Recognizing this site on the bacterial enzyme 3-deoxy-D-manno-octulosonate 8-phosphate phosphatase posed a problem of mixed chemistry. Aliphatic and aromatic side chains on and beside a helix lay close to hydroxyls, amides and charges, which generally need polar partners when they lose contact with water.

Target sequence: MIQNQKIDNLEERLSKIKLVAFDVDGVLTNGEIIYSESGEELKIFNAKDGHGIVMLNHKGFTTAIITARQTPIIDRRAKDLDITHVYQGAKNKLIALQYLMGKHNLDYSEIAYVGDDMPDVCILERVGLAFCPNDAAEEVKKICHFISSKEGGKGAVREISDFILSGIKDKTLV

Starting 76-residue minibinder: MKKIKFSRKNLREKLREIVKEFREKAPEEEILKEMYEMFELYLEDKGAKDIDDLSDEEMEEFLKILLSVFKKVYKQ

Predicted structure:
Amino acid sequence: MIQNQKIDNLEERLSKIKLVAFDVDGVLTNGEIIYSESGEELKIFNAKDGHGIVMLNHKGFTTAIITARQTPIIDRRAKDLDITHVYQGAKNKLIALQYLMGKHNLDYSEIAYVGDDMPDVCILERVGLAFCPNDAAEEVKKICHFISSKEGGKGAVREISDFILSGIKDKTLV
Amino acid sequence: MKKIKFSRKNLREKLREIVKEFREKAPEEEILKEMYEMFELYLEDKGAKDIDDLSDEEMEEFLKILLSVFKKVYKQ
């Protein structure tokens, strides 16, 4: 994990996090788009990333997906991982996050977000902790608090999940 | 249960009240766009196709979420 910005009182910031939200393409996947000859879309997920999300759920975090894509693949992956909220077809990702904030009565300081590209900037510049994979867009890297040492779909979400989990020592263990 | 197709008329009235409350903070067309986008998210959340699939309780829940968001965004 690469710290991109100096953060006063990191322990306090970590302790406030209640919701962790993720983009899909370029975060849970490597950003490649795969079509079958029959016209089906395929996605490749990482099992270690999945376990990171499961551990977040077990420790009582609310987890969410916010994606511009619309596909049953994402619903299935979210179900496998017990992701609490899945918002597909999000034309404005910030509105989807704000909706979650209203639904759960959360402030930005209670949210961690993992994004990789320009549609994520509006969220990343506002949340309590902003993360991106190592292969995220340069504009995204400039504004994130932390940059994973791993690429999207290749362990970045696992590294970020483990980091967030490290902030709740001795409270609730799995 | 007594909640009520009648509440759909009240929904439109309440949405107009919210627009009036916040129109000095942002252009009205921007407020309406945000309301519509949040409504689409609420429909997705409930597995609903449109407003006719929502109960009166669900419509009230949406209005509470919407107002909560707008107060935080525009700091009423």
């Amino acid at each position: 994990m690469i710290q991109n910005q100096k953060i006063d009182n990191l322990e306090e910031r970590l302790s406030k996090i209640k919701l962790v939200a993720f983009d899909v393409d370029g975060v849970l996947t490597n950003g490649e788009i795969i079509y079958s000859e029959s016209g089906e879309e395929l996605k490749i997920f990482n099992a270690k990333d999945g376990h990171g999300i499961v551990m977040l759920n077990h420790k009582g975090f609310t987890t969410a997906i916010i994606t511009a894509r619309q596909t049953p693949i994402i619903d299935r992956r979210a179900k496998d991982l017990d992701i609490t909220h899945v918002y597909q077809g999000a034309k404005n990702k910030l509105i989807a996050l704000q909706y979650l904030m209203g639904k759960h009565n959360l402030d930005y300081s209670e949210i961690a977000y993992v994004g990789d590209d320009m549609p994520d900037v509006c969220i990343l510049e506002r949340v309590g902790l902003a993360f991106c994979p190592n292969d995220a867009a340069e504009e995204v890297k400039k504004i994130c608090h932390f940059i994973s040492s791993k690429e999207g779909g290749k362990g970045a979400v696992r590294e970020i999940s483990d980091f967030i989990l490290s902030g709740i020592k001795d409270k609730t263990l799995v | 249960m007594k909640k009520i197709k009648f509440s759909r008329k009240n929904l439109r009235e309440k949405l107009r009240e919210i627009v009036k409350e916040f129109r000095e903070k942002a252009p009205e067309e921007e407020i309406l766009k945000e309301m519509y986008e949040m409504f689409e998210l609420y429909l997705e959340d409930k597995g609903a196709k449109d407003i006719d699939d929502l109960s009166d309780e669900e419509m009230e829940e949406f209005l509470k979420i919407l107002l909560s968001v707008f107060k935080k965004v525009y700091k009423q």

Binder helix 2 lay against target Y87, I95, A96 and Y99, while helix 3 met the target from Q98 to D107. All structures and binding outcomes were computed, not measured. Each mutant was made from the running best, initially the starting design, and replaced it only if predicted to bind better.

## Mutant 1

Versus the running best, the L41→I variant was predicted to be an equally good binder. Isoleucine kept leucine's packing against target Y87, I95, A96 and Y99, suggesting that either aliphatic shape fitted, although binder D45 lost its hydrogen bond to Y87.

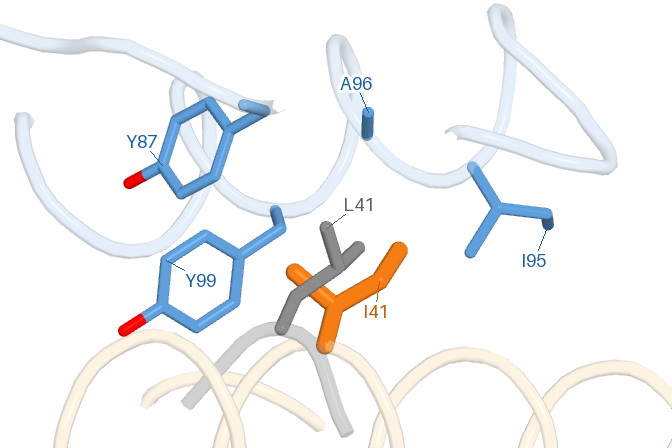
L41→I with target Y87, I95, A96 and Y99, showing the old side chain in gray, the new in orange and target residues in blue. Each close-up shows one of several predicted models, with close polar atoms joined by dashes; the text follows the consensus of the predictions, so the two can differ.

## Mutant 2

Bearing E37→Y + Y42→I + I65→V + V73→L, the binder was predicted to bind far less strongly. Y37 reached the backbone of target Q88, but V65 fell short of target K103, and L73 moved from target Q98 to I95. Binder K72 lost its salt bridge to target D107, and binder E44 approached the like-charged target D75. No substitution could be blamed individually.

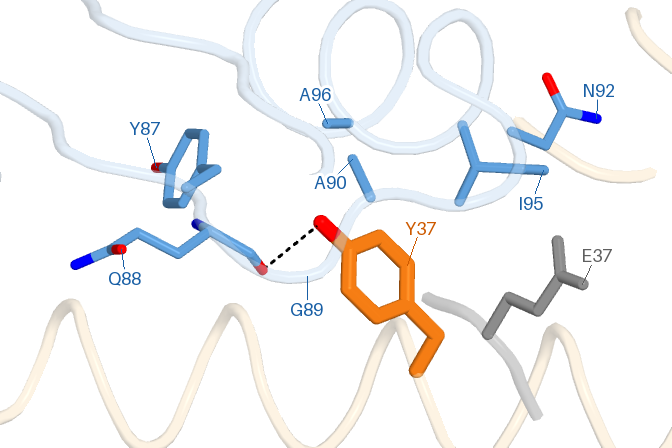
E37→Y with target Q88, G89, A90, I95 and A96.

## Mutant 3

Carrying E34→D, the binder was expected to attach less firmly. Glutamate had rested against target I95, which the shorter aspartate only grazed. Binder E37 and L41 also lost contact with target I95 and A96, respectively, suggesting looser packing along helix 2.

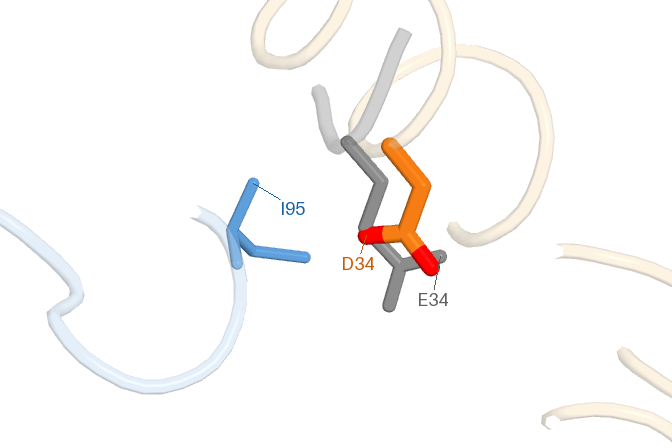
E34→D beside target I95.

## Mutant 4

The K72→T variant was predicted to match the running best. Threonine gave up the salt bridge to target D107 and merely brushed M101, L106 and D107, so that ion pair apparently contributed little in this background.

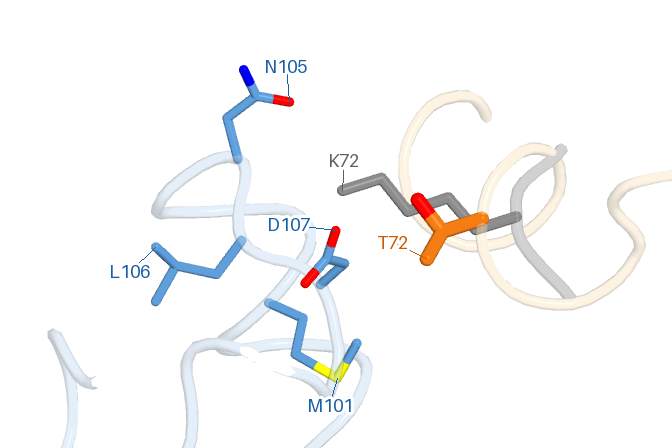
K72→T with target M101, N105, L106 and D107.

## Mutant 5

Bearing the Y42→H substitution, the binder was computed to bind more strongly and became the running best. Histidine preserved the packing against target Y99 and added a hydrogen bond to it, plausibly the benefit of a smaller, nitrogen-bearing ring. Binder E61 also gained a salt bridge to target K103, although binder K46 drew near that same positive charge.

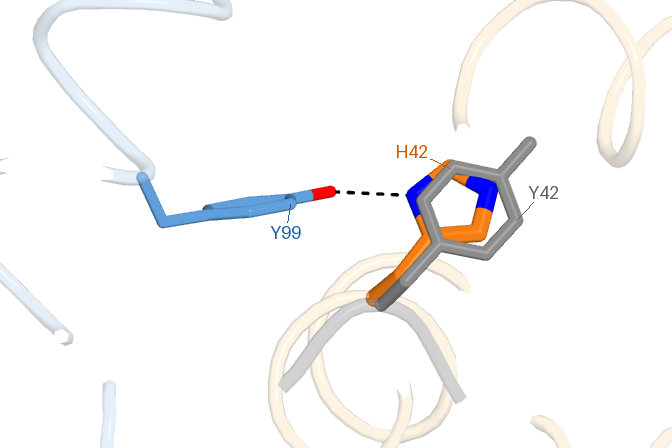
Y42→H beside target Y99.

## Mutant 6

Carrying K71→R, the binder was expected to attach about as firmly. The charge was conserved, and neither side chain engaged the target consistently.

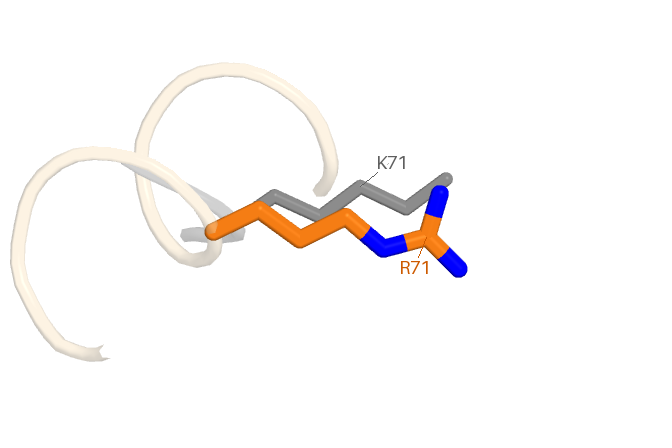
K71→R, with no target residue near enough to draw.

## Mutant 7

Versus the running best, the K72→A variant was modelled as the weaker binder. Here lysine had both paired with target D107 and hydrogen-bonded to the L106 backbone, and alanine did neither. That backbone bond, absent from the starting design, might explain why the earlier threonine had cost less.

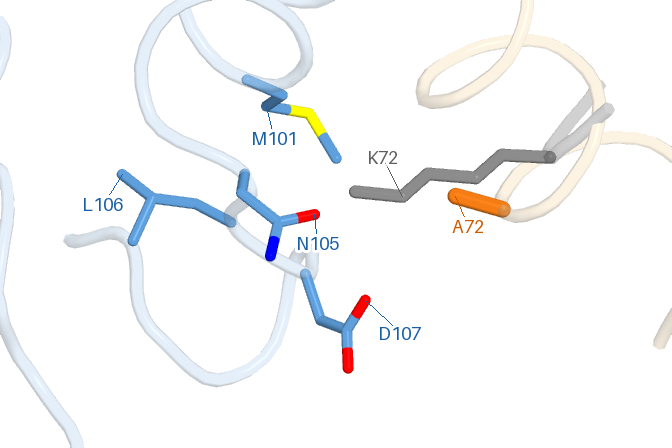
K72→A with target M101, N105, L106 and D107.

## Mutant 8

Bearing E40→M + L41→K + K46→D + V69→D, the binder was predicted to bind far less strongly and could not be placed reliably on the target. L41 had occupied the largely nonpolar patch around target A96, and V69 had lain against target Q98. Burying charges there was a plausible but unisolated cause.

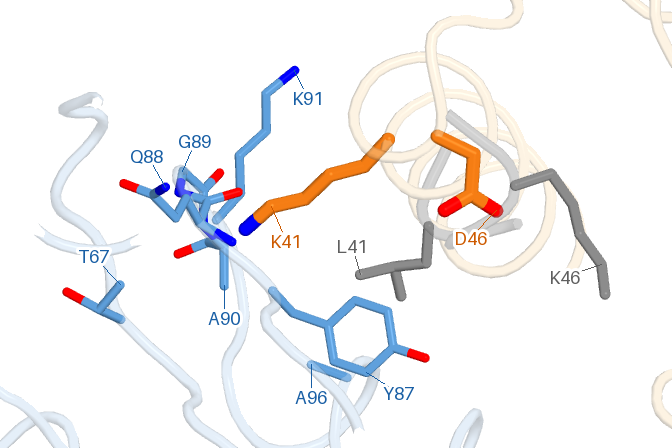
L41→K + K46→D laid onto the earlier design's pose, with target Y87, Q88, K91 and A96.

## Mutant 9

Carrying E58→Q + E60→H + S68→N + K72→A, the binder was expected to attach with similar firmness. Q58 and H60 made no lasting target contact. Where serine had scarcely reached target G102 and N105, N68 packed against both and hydrogen-bonded to the G102 backbone, perhaps offsetting the lost polar contacts of binder K72.

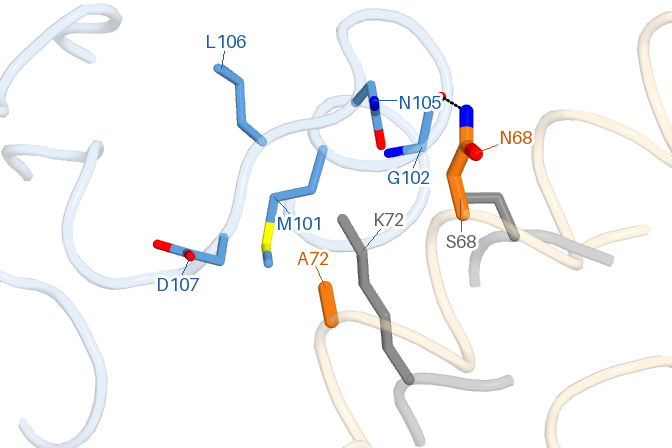
S68→N + K72→A with target G102, N105, L106 and D107.

## Mutant 10

The M38→I + E44→V + D45→W + I65→H variant was predicted to be much the weaker binder, and no dependable binding mode emerged. Binder D45 had hydrogen-bonded to target Y87 and Y99 and paired with K103. Bulky, neutral tryptophan probably could not replace that network, though the accompanying substitutions might also have contributed.

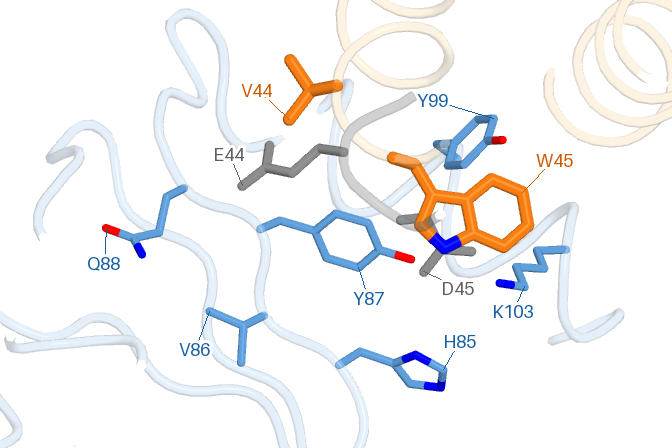
E44→V + D45→W with target Y87, Q88, Y99 and K103.

## Mutant 11

Bearing E34→M + E37→Q + I65→L + K72→N, the binder was computed to bind far less strongly. M34 and Q37 lay against target I95, and L65 kept isoleucine's partners. N72 lost the bonds to target L106 and D107, and binder D45 no longer packed against target Y87, but these losses did not clearly explain so large a decline.

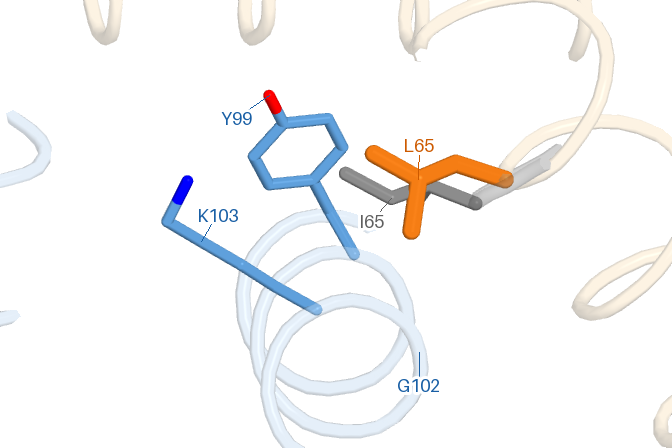
I65→L with target Y99, G102 and K103.

## Mutant 12

Carrying M38→W + L41→Y + S68→V + V73→T, the binder was expected to attach less firmly. Both aromatics retained their predecessors' partners, and W38 added a hydrogen bond to the target I95 backbone. However, binder E37 left I95 and binder D45 lost its hydrogen bond to target Y99, possibly because the larger rings crowded the interface.

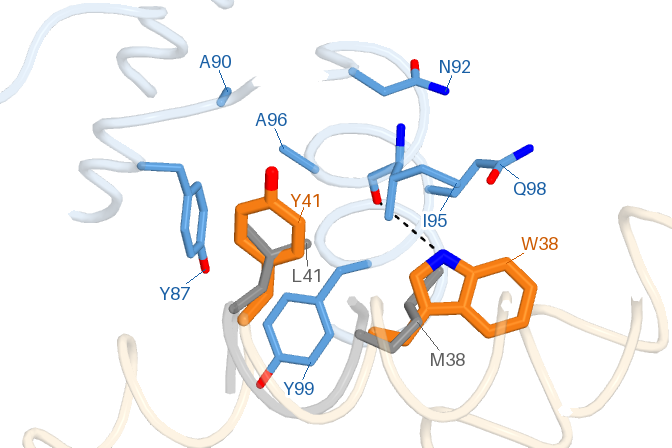
M38→W + L41→Y with target Y87, I95, A96, Q98 and Y99.

## Mutant 13

Versus the running best, the M38→L + D45→E + S68→N + V69→T variant was predicted to be the stronger binder and was carried forward. N68 and T69 added hydrogen bonds to the backbones of target G102 and Q98, respectively. E45 kept the bonds to target Y87 and K103 but only packed against Y99, while L38 retained target Y99 and relinquished I95 and Q98. The new backbone bonds may have outweighed these losses, but no substitution was tested alone.

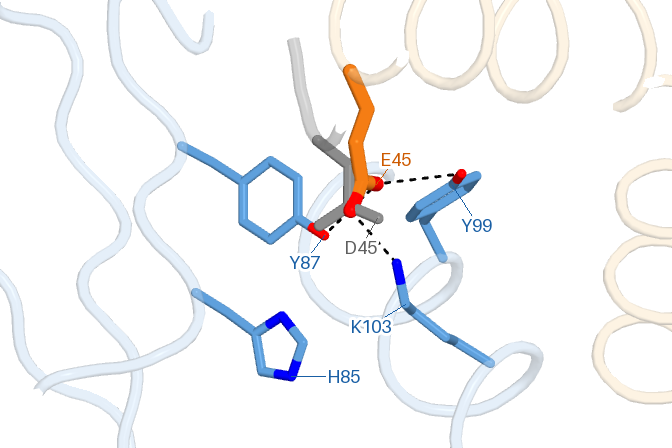
D45→E with target H85, Y87, Y99 and K103.

## Mutant 14

Bearing the E37→M substitution, the binder had essentially unchanged predicted strength. Both side chains rested on target I95, suggesting that this contact relied on their methylene groups rather than on charge.

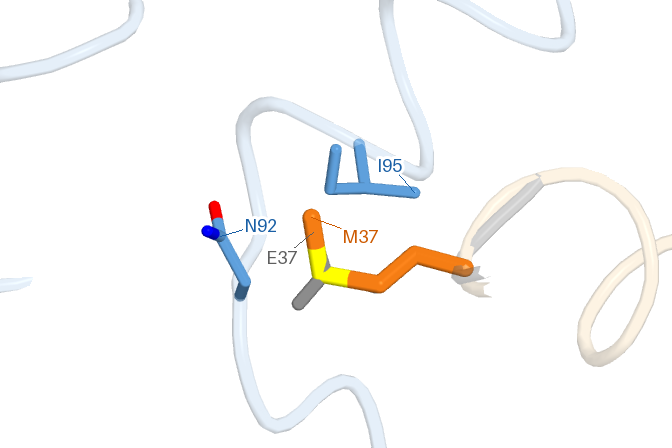
E37→M with target N92 and I95.

## Mutant 15

Carrying E34→L + L38→F + L41→D + I65→M, the binder was expected to attach far less firmly. In a shifted pose, D41 abandoned target Y87, I95 and A96 and bonded to Y99 and K103. M65 lost stable contact, and binder H42 parted from target Y99. A carboxylate ill suited to the nonpolar patch may have helped drive the shift.

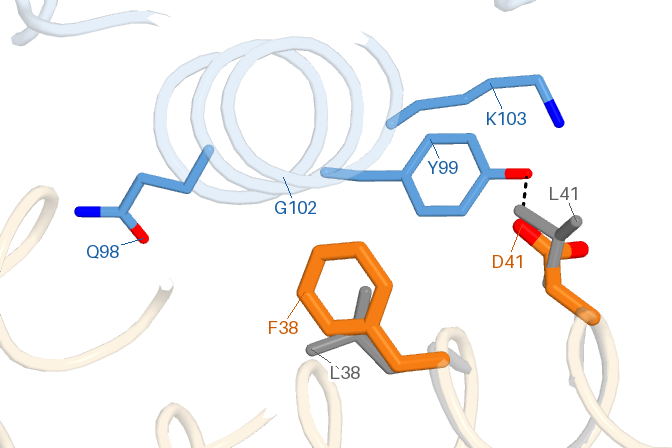
L38→F + L41→D with target Q98, Y99, G102 and K103, the old binder laid onto the new pose.

## Mutant 16

The M1→S variant was predicted to be about as good a binder as the running best. Neither loop residue engaged the target, and a new hydrogen bond from binder T69 to the target G102 backbone brought no evident benefit.

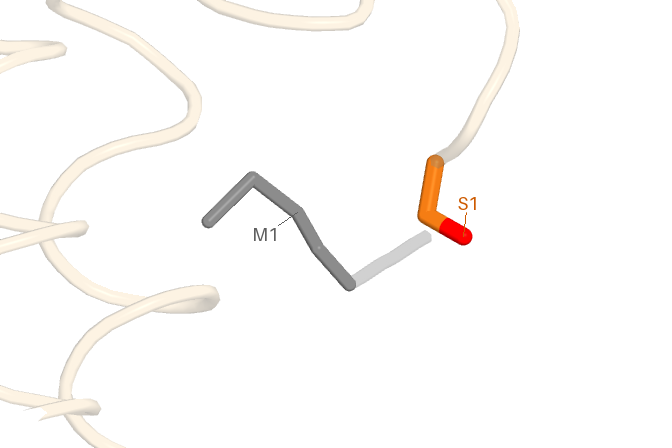
M1→S, with the old binder laid onto the new pose and no target residue near enough to draw.

## Mutant 17

Bearing R23→K + E37→M + E45→D + K64→E, the binder was computed to bind with similar strength. K23 and E64 lay outside the interface, and M37 still met target I95. D45 kept the bonds to target Y87 and K103 and regained the hydrogen bond to Y99, suggesting that either acid served.

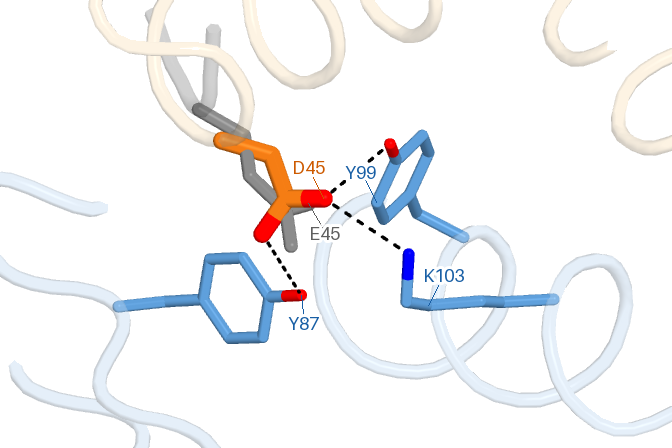
E45→D with target Y87, Y99 and K103.

## Final design and site preferences

Mutant 13 was the best design, with better predicted binding than the start, and carried M38→L + Y42→H + D45→E + S68→N + V69→T.

Final sequence: MKKIKFSRKNLREKLREIVKEFREKAPEEEILKEMYELFELHLEEKGAKDIDDLSDEEMEEFLKILLNTFKKVYKQ

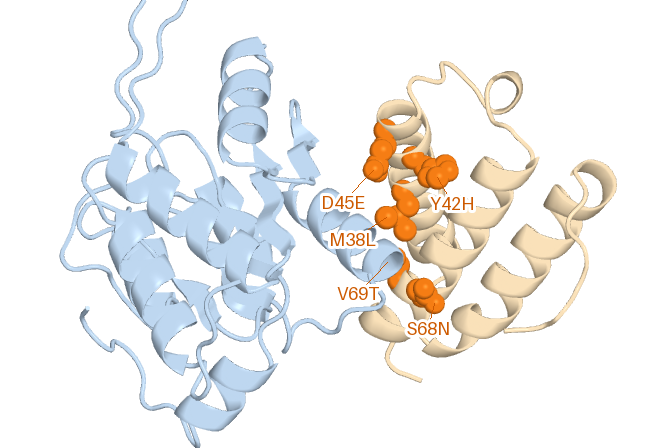
The final complex, with the target pale blue, the binder pale orange and side chains differing from the start as orange spheres.

The predictions favored an aliphatic core bordered by polar partners. On binder helix 2, this meant leucine or isoleucine at 41 against target Y87, I95, A96 and Y99, and either acid at 45 for target Y87 and K103. Histidine at 42, bonded to target Y99, gave the only gain traced to a single substitution. Binder position 37 accepted glutamate or methionine, whereas 34 fared better with glutamate than with aspartate.

On helix 3, the favored design kept I65 against target Y99, G102 and K103, offered the small hydrogen-bond donors N68 and T69 to the target backbone, and retained K72 beside target D107. The predictions disfavored alanine at binder position 72 on its own. They also disfavored combinations that placed a charge at 41, put large aromatics at 38, 41 or 45, or replaced I65, although those effects were never isolated.